The starting design was a 115-residue nanobody, modelled against holo-[acyl-carrier-protein] synthase from Clostridia.

Starting nanobody: QVQLQESGGGLVQAGGSLRLSCAASGSFRSDDVFTWYRQAPGKQREWVATMFKKGRTKYASSVEGRFTLSRDNAKNTVYLQMNSLKPEDTAVYYCNLLRDREPYWGQGTQVTVSS

Target: MIKGLGCDVCAISRMQKALEDSRFTDRFFTEYERGYIGARKNAAQTAAGIFAAKEAFVKALGTGFGPLGTRDIGIRHNEKGAPYYETTEKMLSAMAEAGAIRALLSVSHDGDTAMAVCILDDGA

Here is the predicted structure of the unmutated complex.
């Protein structure tokens, strides 16, 4: 059963500017994510997708950022480059309170826009 | 594939205790996450408690202080100790294992708390 749904959009051009500020990148992204972004040819596009994925997650919970900070929500990519949530203990704890066991992620981009969708479900 | 089997449910008077068991068909891994849920008739499934990857536990506010999770790796079993039971705790209790981002469910065990 679906327990939450969230989506978010992020302007890639705004992310391009934001990535010039190491204070922003250190505050918002995990160490793993910063390394991943830095290795990509389209760093701003990748970072915008990750940003949108974190926003989509907290929207799906309906709580916003508060108990969860942006670095508490991890984004990884599989062998085919598809993004997924690396569910941390803090994420799992918040999801469990909402009755969810897993979080599904899809990220897409077109032009200057990156979009992420998060579905929380109970795996039943 | 992991199979889970709950046991230890039954009928108990209010104020009493029960210990639920969730036995897995194979050895536990250090990154396994175990969760107990419960479902009363006509109600949505409710989170009860979670044991996280490093053995840290968290409880729903309705059961905190009364319920305790533990595990026995030698027996491939997670336990839910339920003390000071109330009629509101009456439900089917389900064990869940999250492994490699896949959920595995047991069949459930009935707990009935009479007044």
């Amino acid at each position: 059963m679906i327990k939450g749904l969230g989506c978010d959009v992020c302007a890639i051009s705004r992310m391009q500017k934001a990535l010039e500020d190491s204070r922003f990148t250190d505050r918002f992204f995990t160490e793993y994510e910063r390394g991943y972004i830095g290795a990509r040819k389209n760093a701003a596009q990748t970072a915008a997708g990750i940003f949108a994925a974190k926003e989509a997650f907290v929207k799906a919970l309906g709580t916003g950022f508060g108990p969860l900070g942006t670095r508490d929500i991890g984004i990884r990519h599989n062998e085919k480059g598809a993004p997924y949530y690396e569910t941390t203990e803090k994420m799992l704890s918040a999801m469990a309170e909402a009755g969810a066991i897993r979080a599904l992620l899809s990220v897409s981009h077109d032009g200057d826009t990156a979009m992420a969708v998060c579905i929380l479900d109970d795996g039943a | 594939q992991v199979q889970l089997q709950e046991s230890g449910g039954g009928l108990v008077q209010a104020g009493g205790s029960l210990r639920l068991s969730c036995a897995a068909s194979g050895s536990f891994r250090s990154d396994d996450v175990f969760t107990w849920y419960r479902q009363a008739p006509g109600k949505q499934r409710e989170w009860v408690a979670t044991m996280f990857k490093k053995g840290r536990t968290k409880y729903a506010s309705s059961v905190e202080g009364r319920f305790t999770l533990s595990r026995d790796n030698a027996k491939n079993t997670v336990y839910l100790q339920m003390n000071s039971l109330k009629p509101e705790d009456t439900a089917v209790y389900y064990c869940n294992l999250l492994r490699d981002r896949e959920p595995y469910w047991g069949q459930g065990t009935q707990v009935t708390v009479s007044s």

Residues are numbered sequentially along each chain, not by an antibody scheme. The nanobody met a target helix with V33 from CDR1, F52, R56 and K58 from CDR2, and framework W47, which rested on target A96 and E97. Framework Y37 and W105 joined N96 of CDR3 around I101 on a target strand, while R101 of CDR3 reached target Y84. All structures and mutation effects described here came from computational prediction, not from measurement.

Each round was compared with the parent, the best design up to that point. Round 1 made K58S in CDR2, where the lysine had hydrogen-bonded to S93 on the target helix. Predicted binding was reduced. The variant could not be placed with confidence, so its contacts were unknown, but serine was probably too short to span the gap that lysine had crossed.

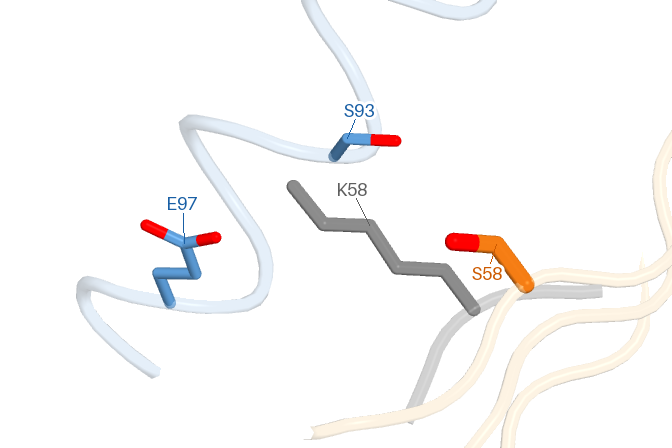
K58S near target S93 and E97, with the old side chain in gray, the new one in orange and target residues in blue. The close-ups each come from a single predicted structure, whose polar contacts are dashed; a bond that most other predictions lack is treated as absent in the text.

Round 2 tried F52H. This CDR2 phenylalanine had lain against E89, L92 and S93 of the target helix. The result was a predicted loss, with no reliable pose. Histidine kept a flat ring, but a smaller and more polar one, which may have been a poorer cover for target L92.

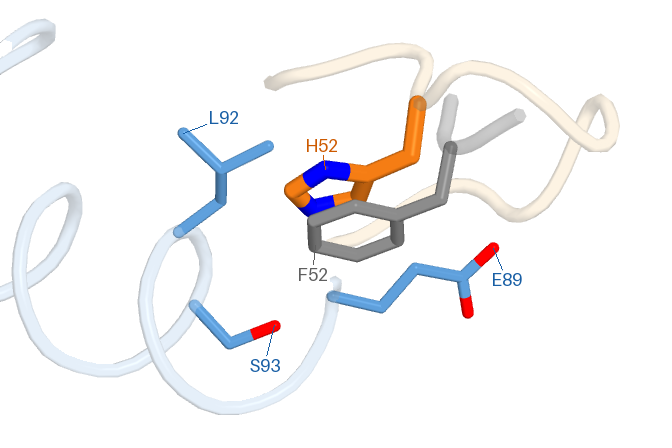
F52H beside target E89, L92 and S93.

Round 3 combined F52N with L98W, replacing the ring on the helix and a CDR3 leucine that had only grazed target L92 and I101. The pair was predicted to impair binding, and its placement was uncertain. Lost nonpolar surface at 52 or crowding at 98 could have been responsible; the two could not be separated.

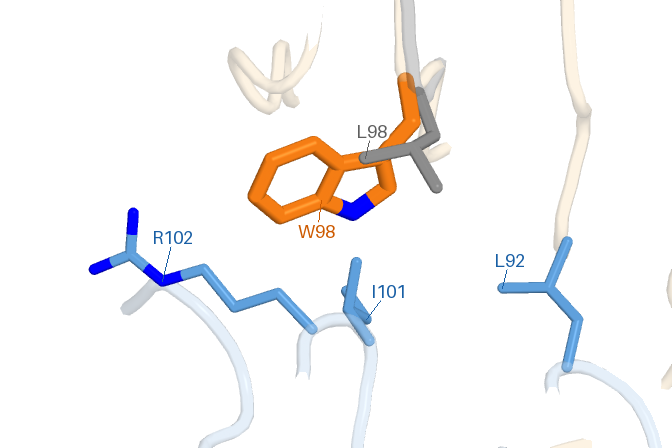
L98W near target L92, I101 and R102, with the variant laid onto the earlier design's pose.

In round 4, R56N was paired with N96Y. R56 of CDR2 had packed against target E89 and formed a salt bridge with it, and N96 had touched target I101. Predicted binding fell, and no dependable pose emerged. Asparagine could not supply the charge for that bridge, and tyrosine may have been too bulky beside I101, but neither change was tested alone.

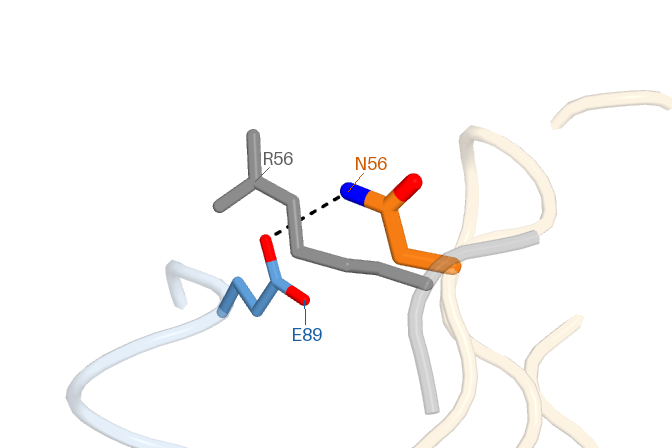
R56N beside target E89.

Round 5 introduced F52K, again at the ring covering target E89, L92 and S93. This brought a large predicted loss and left the binding mode unresolved. Although lysine might in principle have paired with E89, a flexible, charged chain was apparently no substitute for a broad nonpolar face.

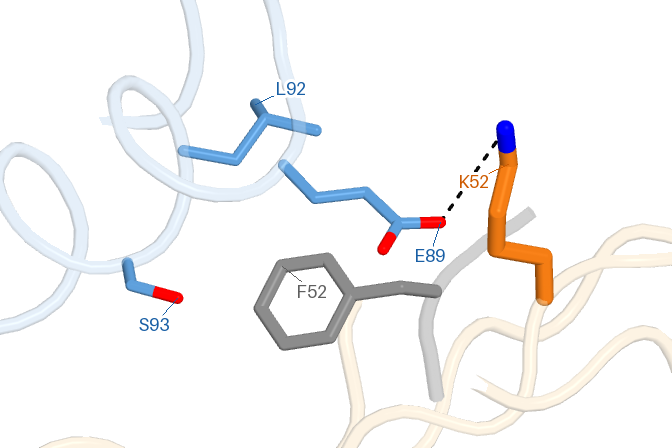
F52K with target E89, L92 and S93.

Round 6 made two hydrophobic swaps, F52L at the helix contact and L98I at the edge of target L92 and I101. Predicted binding was reduced, again without a trustworthy pose. Hydrophobicity alone may not have sufficed at 52, though the altered branching at 98 could also have contributed.

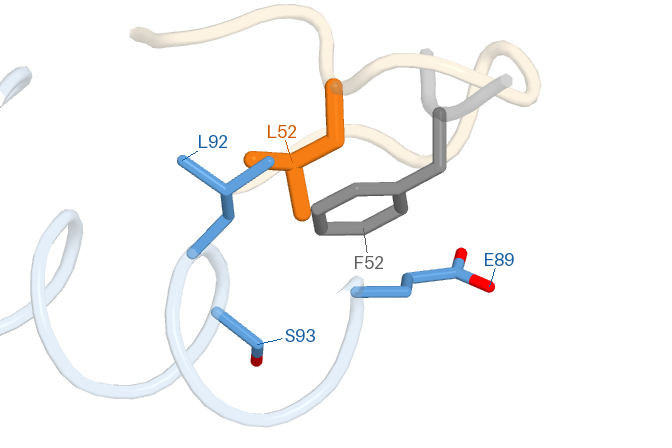
F52L next to target E89, L92 and S93.

Round 7 tested K54G, removing a CDR2 lysine that had no consistent contact with the target. Predicted binding was essentially unchanged. Glycine made no steady contact either, and binder V33 slipped off target L92 at no evident cost. The side chain at 54 seemed dispensable, and the starting design remained the parent.

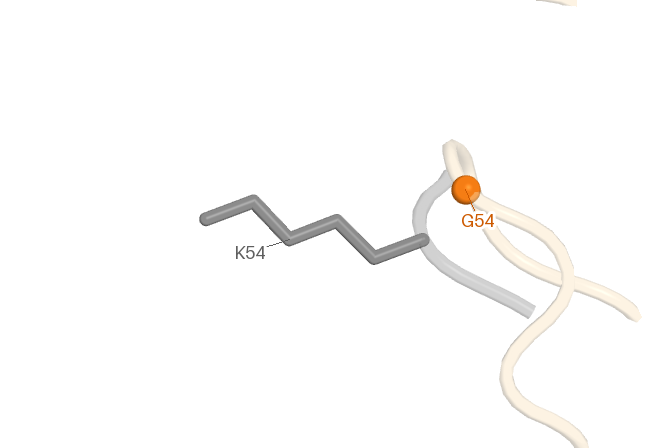
K54G, with no target residue close enough to be drawn.

Round 8 made N96V in CDR3, where the asparagine had leaned on target I101. This gave a predicted gain, and the variant became the parent. Valine packed against the same isoleucine, while binder Y37 and W105 lost their contacts with it. The likely benefit was a better chemical match, with a compact nonpolar side chain replacing a polar amide against a hydrocarbon surface.

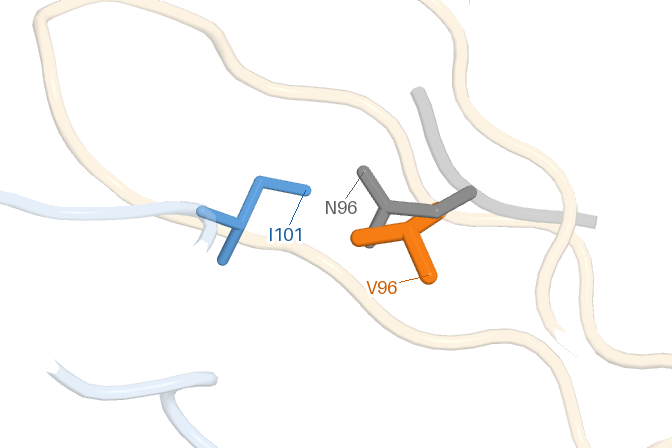
N96V beside target I101.

Round 9 tried K53T, at a CDR2 lysine that had just brushed T87 in a target loop. There was no appreciable change in predicted binding. Threonine had no persistent contact, suggesting that the lysine's glancing touch had been worth little. The N96V parent was kept.

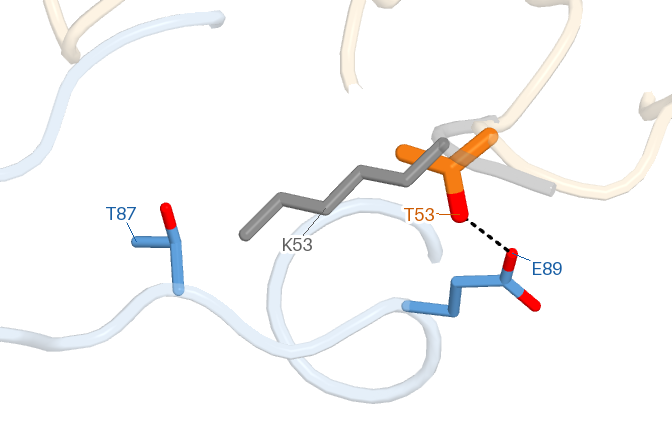
K53T near target T87 and E89.

Round 10 made R101S, shortening the CDR3 arginine that had packed against target Y84. The mutation was predicted to impair binding. Serine no longer reached the tyrosine and only skimmed target R102, so the cost plausibly came from giving up that packing with nothing to replace it.

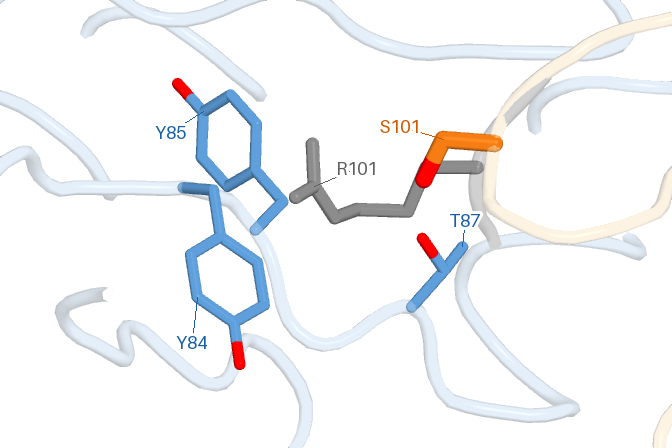
R101S with target Y84, Y85 and T87.

Round 11 combined R29L, at a CDR1 position without a steady target contact, and V96N, which reverted the valine resting on target I101. A predicted loss followed. L29 likewise stayed clear of the target, and N96 scarcely touched I101. Binder Y37 regained its contact with I101, but a salt bridge that the parent had between framework R45 and target D122 disappeared. Given round 8, the reversion was the more likely cause, although R29L was not tested separately.

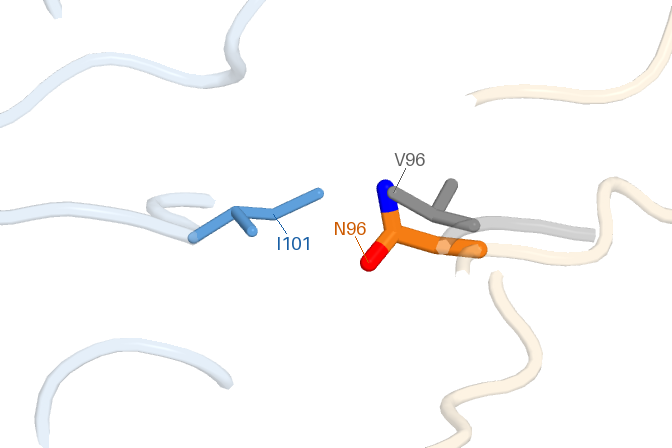
V96N beside target I101.

In round 12, F52R replaced the ring on target E89, L92 and S93, and L98N replaced the leucine lightly touching target L92 and I101. Predicted binding was greatly reduced, and the complex could not be modelled with confidence. The result echoed F52K, consistent with positive charge being unsuited to 52, but the polar asparagine at 98 may have shared the blame.

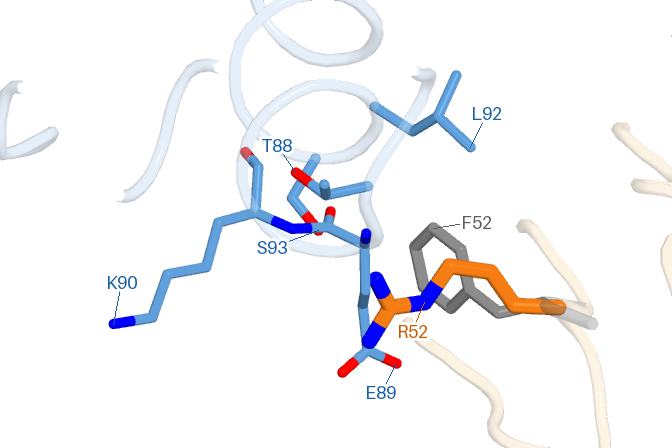
F52R among target T88, E89, K90, L92 and S93, with the variant laid onto the earlier design's pose.

Round 13 paired F52G with R101L, changing the residues that had packed on the target helix and on target Y84, respectively. The predicted loss was large. G52 barely met target E89, L101 only grazed target R102, and the salt bridge from binder R56 to E89 was gone. Binder K53 gained a backbone hydrogen bond to E89, and W105 packed on target G123 and hydrogen-bonded to its backbone. These additions apparently could not offset the loss of two packing contacts and a charge pair.

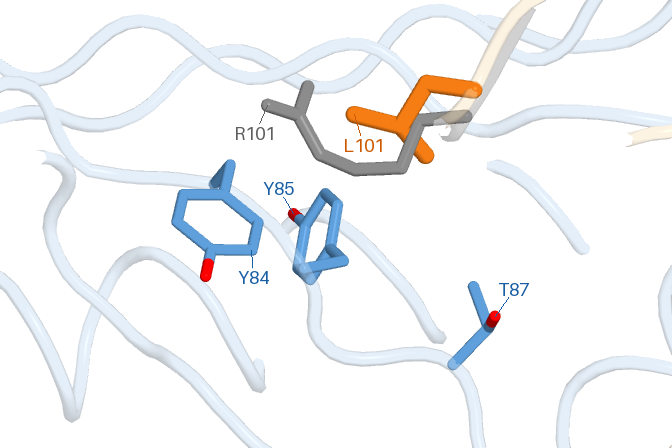
R101L with target Y84, Y85 and T87.

Round 14 tested F52N by itself, exchanging the ring over target E89, L92 and S93 for a small amide. It was predicted to impair binding severely, and no convincing pose was found. With no accompanying mutation, this showed that asparagine at 52 was enough to damage the modelled interface, probably because it could not cover the helix as phenylalanine had.

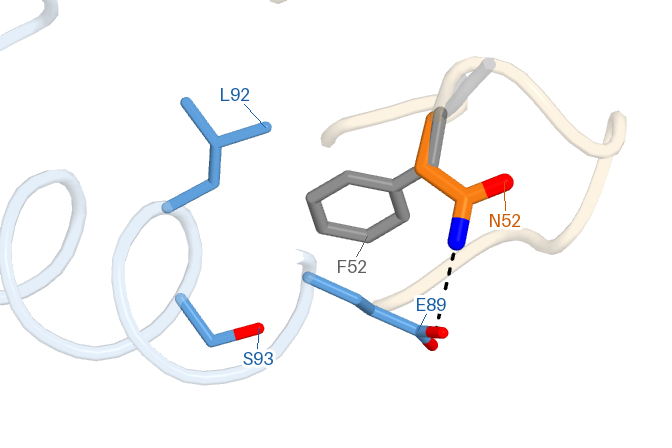
F52N facing target E89, L92 and S93.

Round 15 made K58L and L98M. In the parent, K58 had formed a salt bridge with target E97, while L98 had made only slight contact with target L92 and I101. Predicted binding dropped sharply. L58 packed on target S93, and M98 on target I101 and R102, but the bridge to E97 was lost. Together with round 1, this suggested that 58 needed its long, charged side chain, though a cost from methionine could not be excluded.

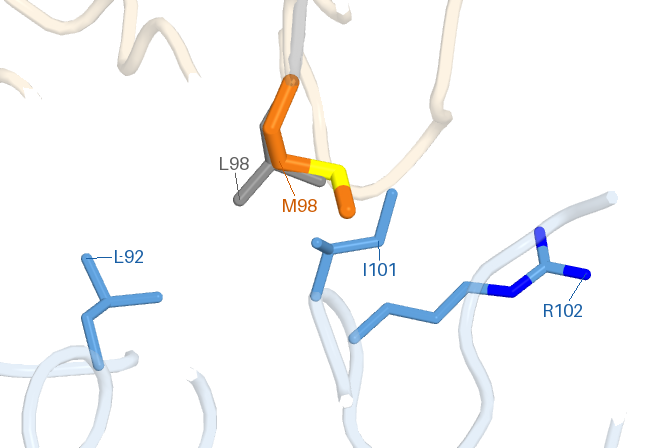
L98M near target L92, I101 and R102.

Round 16 combined L98R with R101S, replacing the leucine at the fringe of target L92 and I101 and the arginine on target Y84. The outcome was a large predicted gain, and this variant became the parent. R98 packed against target T87, L92 and I101, and hydrogen-bonded to T87 and to the backbone of I101. S101 only brushed target R102. Binder Y37 returned to I101 and added a hydrogen bond to the backbone of target A96, while V33 left L92.

Because R101S alone had been a predicted loss on the same parent, R98 was the likely source of the gain. Its long aliphatic stem could lie along nonpolar side chains while its guanidinium tip donated hydrogen bonds. L98R was never tried alone, however, so it remained possible that it needed the space or charge relief provided by S101.

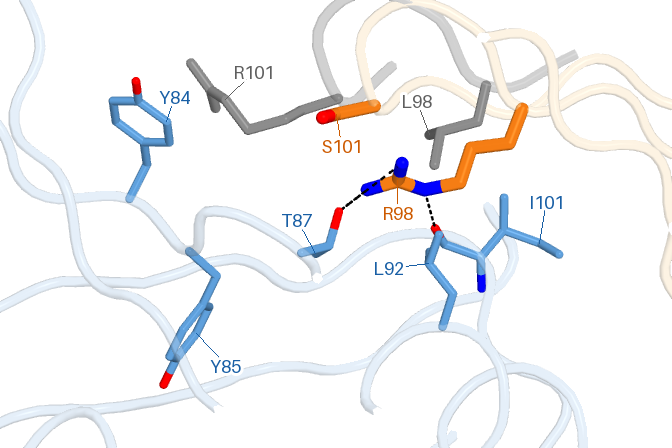
L98R and R101S with target Y84, Y85, T87, L92 and I101.

Round 17 introduced G55D at a CDR2 glycine that had no regular target contact. Predicted binding held level. The aspartate found no stable partner, and binder P103 lost its packing on target R102 without a noticeable penalty. Position 55 seemed to lie outside the interface, and the parent was retained.

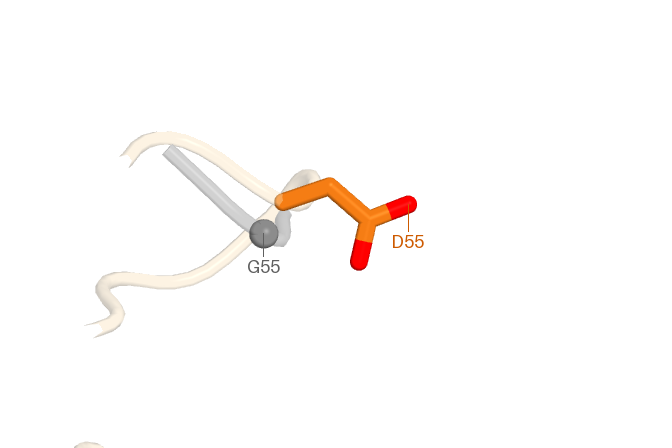
G55D, with no target residue near enough to be shown.

Round 18 paired F28L in CDR1 with K54Y in CDR2, neither original residue having made a lasting contact with the target. Predicted binding was about the same. Neither replacement engaged the target, and the tolerance of tyrosine as well as glycine at 54 fitted a position with little role at the interface. The parent stayed in place.

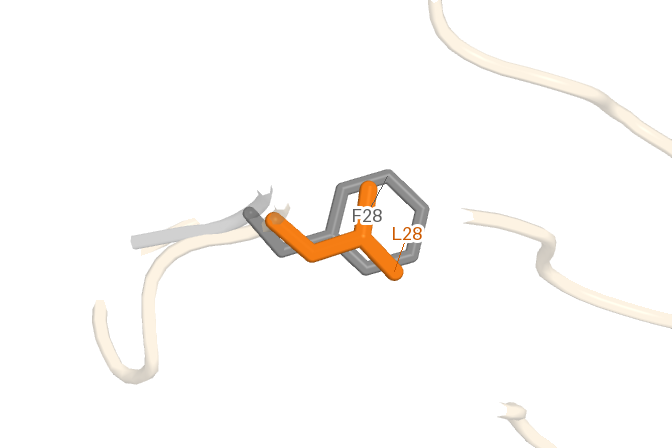
F28L, with no target residue within drawing range.

The best design overall was the round 16 variant, carrying N96V, L98R and R101S. Its predicted binding was greatly improved over the start, and its interface was modelled with confidence.

Final nanobody: QVQLQESGGGLVQAGGSLRLSCAASGSFRSDDVFTWYRQAPGKQREWVATMFKKGRTKYASSVEGRFTLSRDNAKNTVYLQMNSLKPEDTAVYYCVLRRDSEPYWGQGTQVTVSS

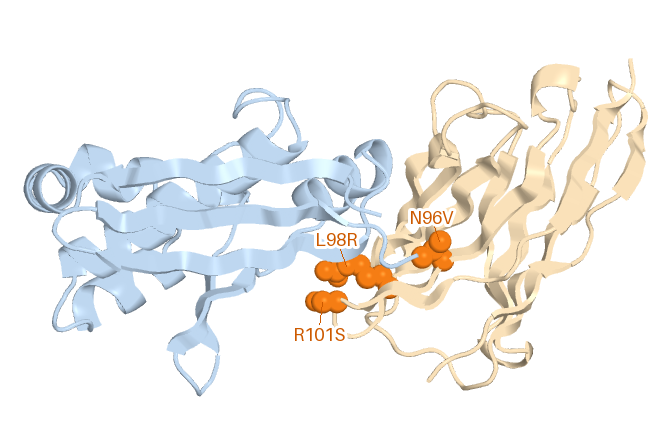
The whole final complex, with the target in pale blue, the binder in pale orange and the side chains that differ from the start as orange spheres.

On the target helix, the predictions favored phenylalanine at binder 52, lying across target E89, L92 and S93. Long, positively charged side chains flanked it, with R56 paired to target E89 and K58 reaching target S93 and E97. Around target I101, they favored a compact hydrophobic residue at binder 96 and, in combination with S101, an arginine at 98 able both to pack and to hydrogen-bond.

Several binder positions that were never varied completed the modelled interface. W47 covered target A96 and E97, and Y37 packed on target G99 and I101 while bonding to the A96 backbone. R45 and E102 formed salt bridges with target D122 and R102, respectively. P103 and W105 lay against the target loop from D122 to A124, with P103 also touching I101 and R102.

The predictions argued against replacing binder F52, since every variant that did so lost ground, whether the substitute was polar, charged, aliphatic or glycine. They also disfavored removing the charge at 58, returning asparagine to 96, or giving up R101 without a compensating contact. The case for keeping R56 rested on its salt bridge and one paired mutation. Changes at binder 28, 53, 54 and 55 were tolerated but offered no predicted gain. What the predictions favored was an aromatic face on the helix, positive charges for its glutamates, and close nonpolar packing with hydrogen bonds around target I101.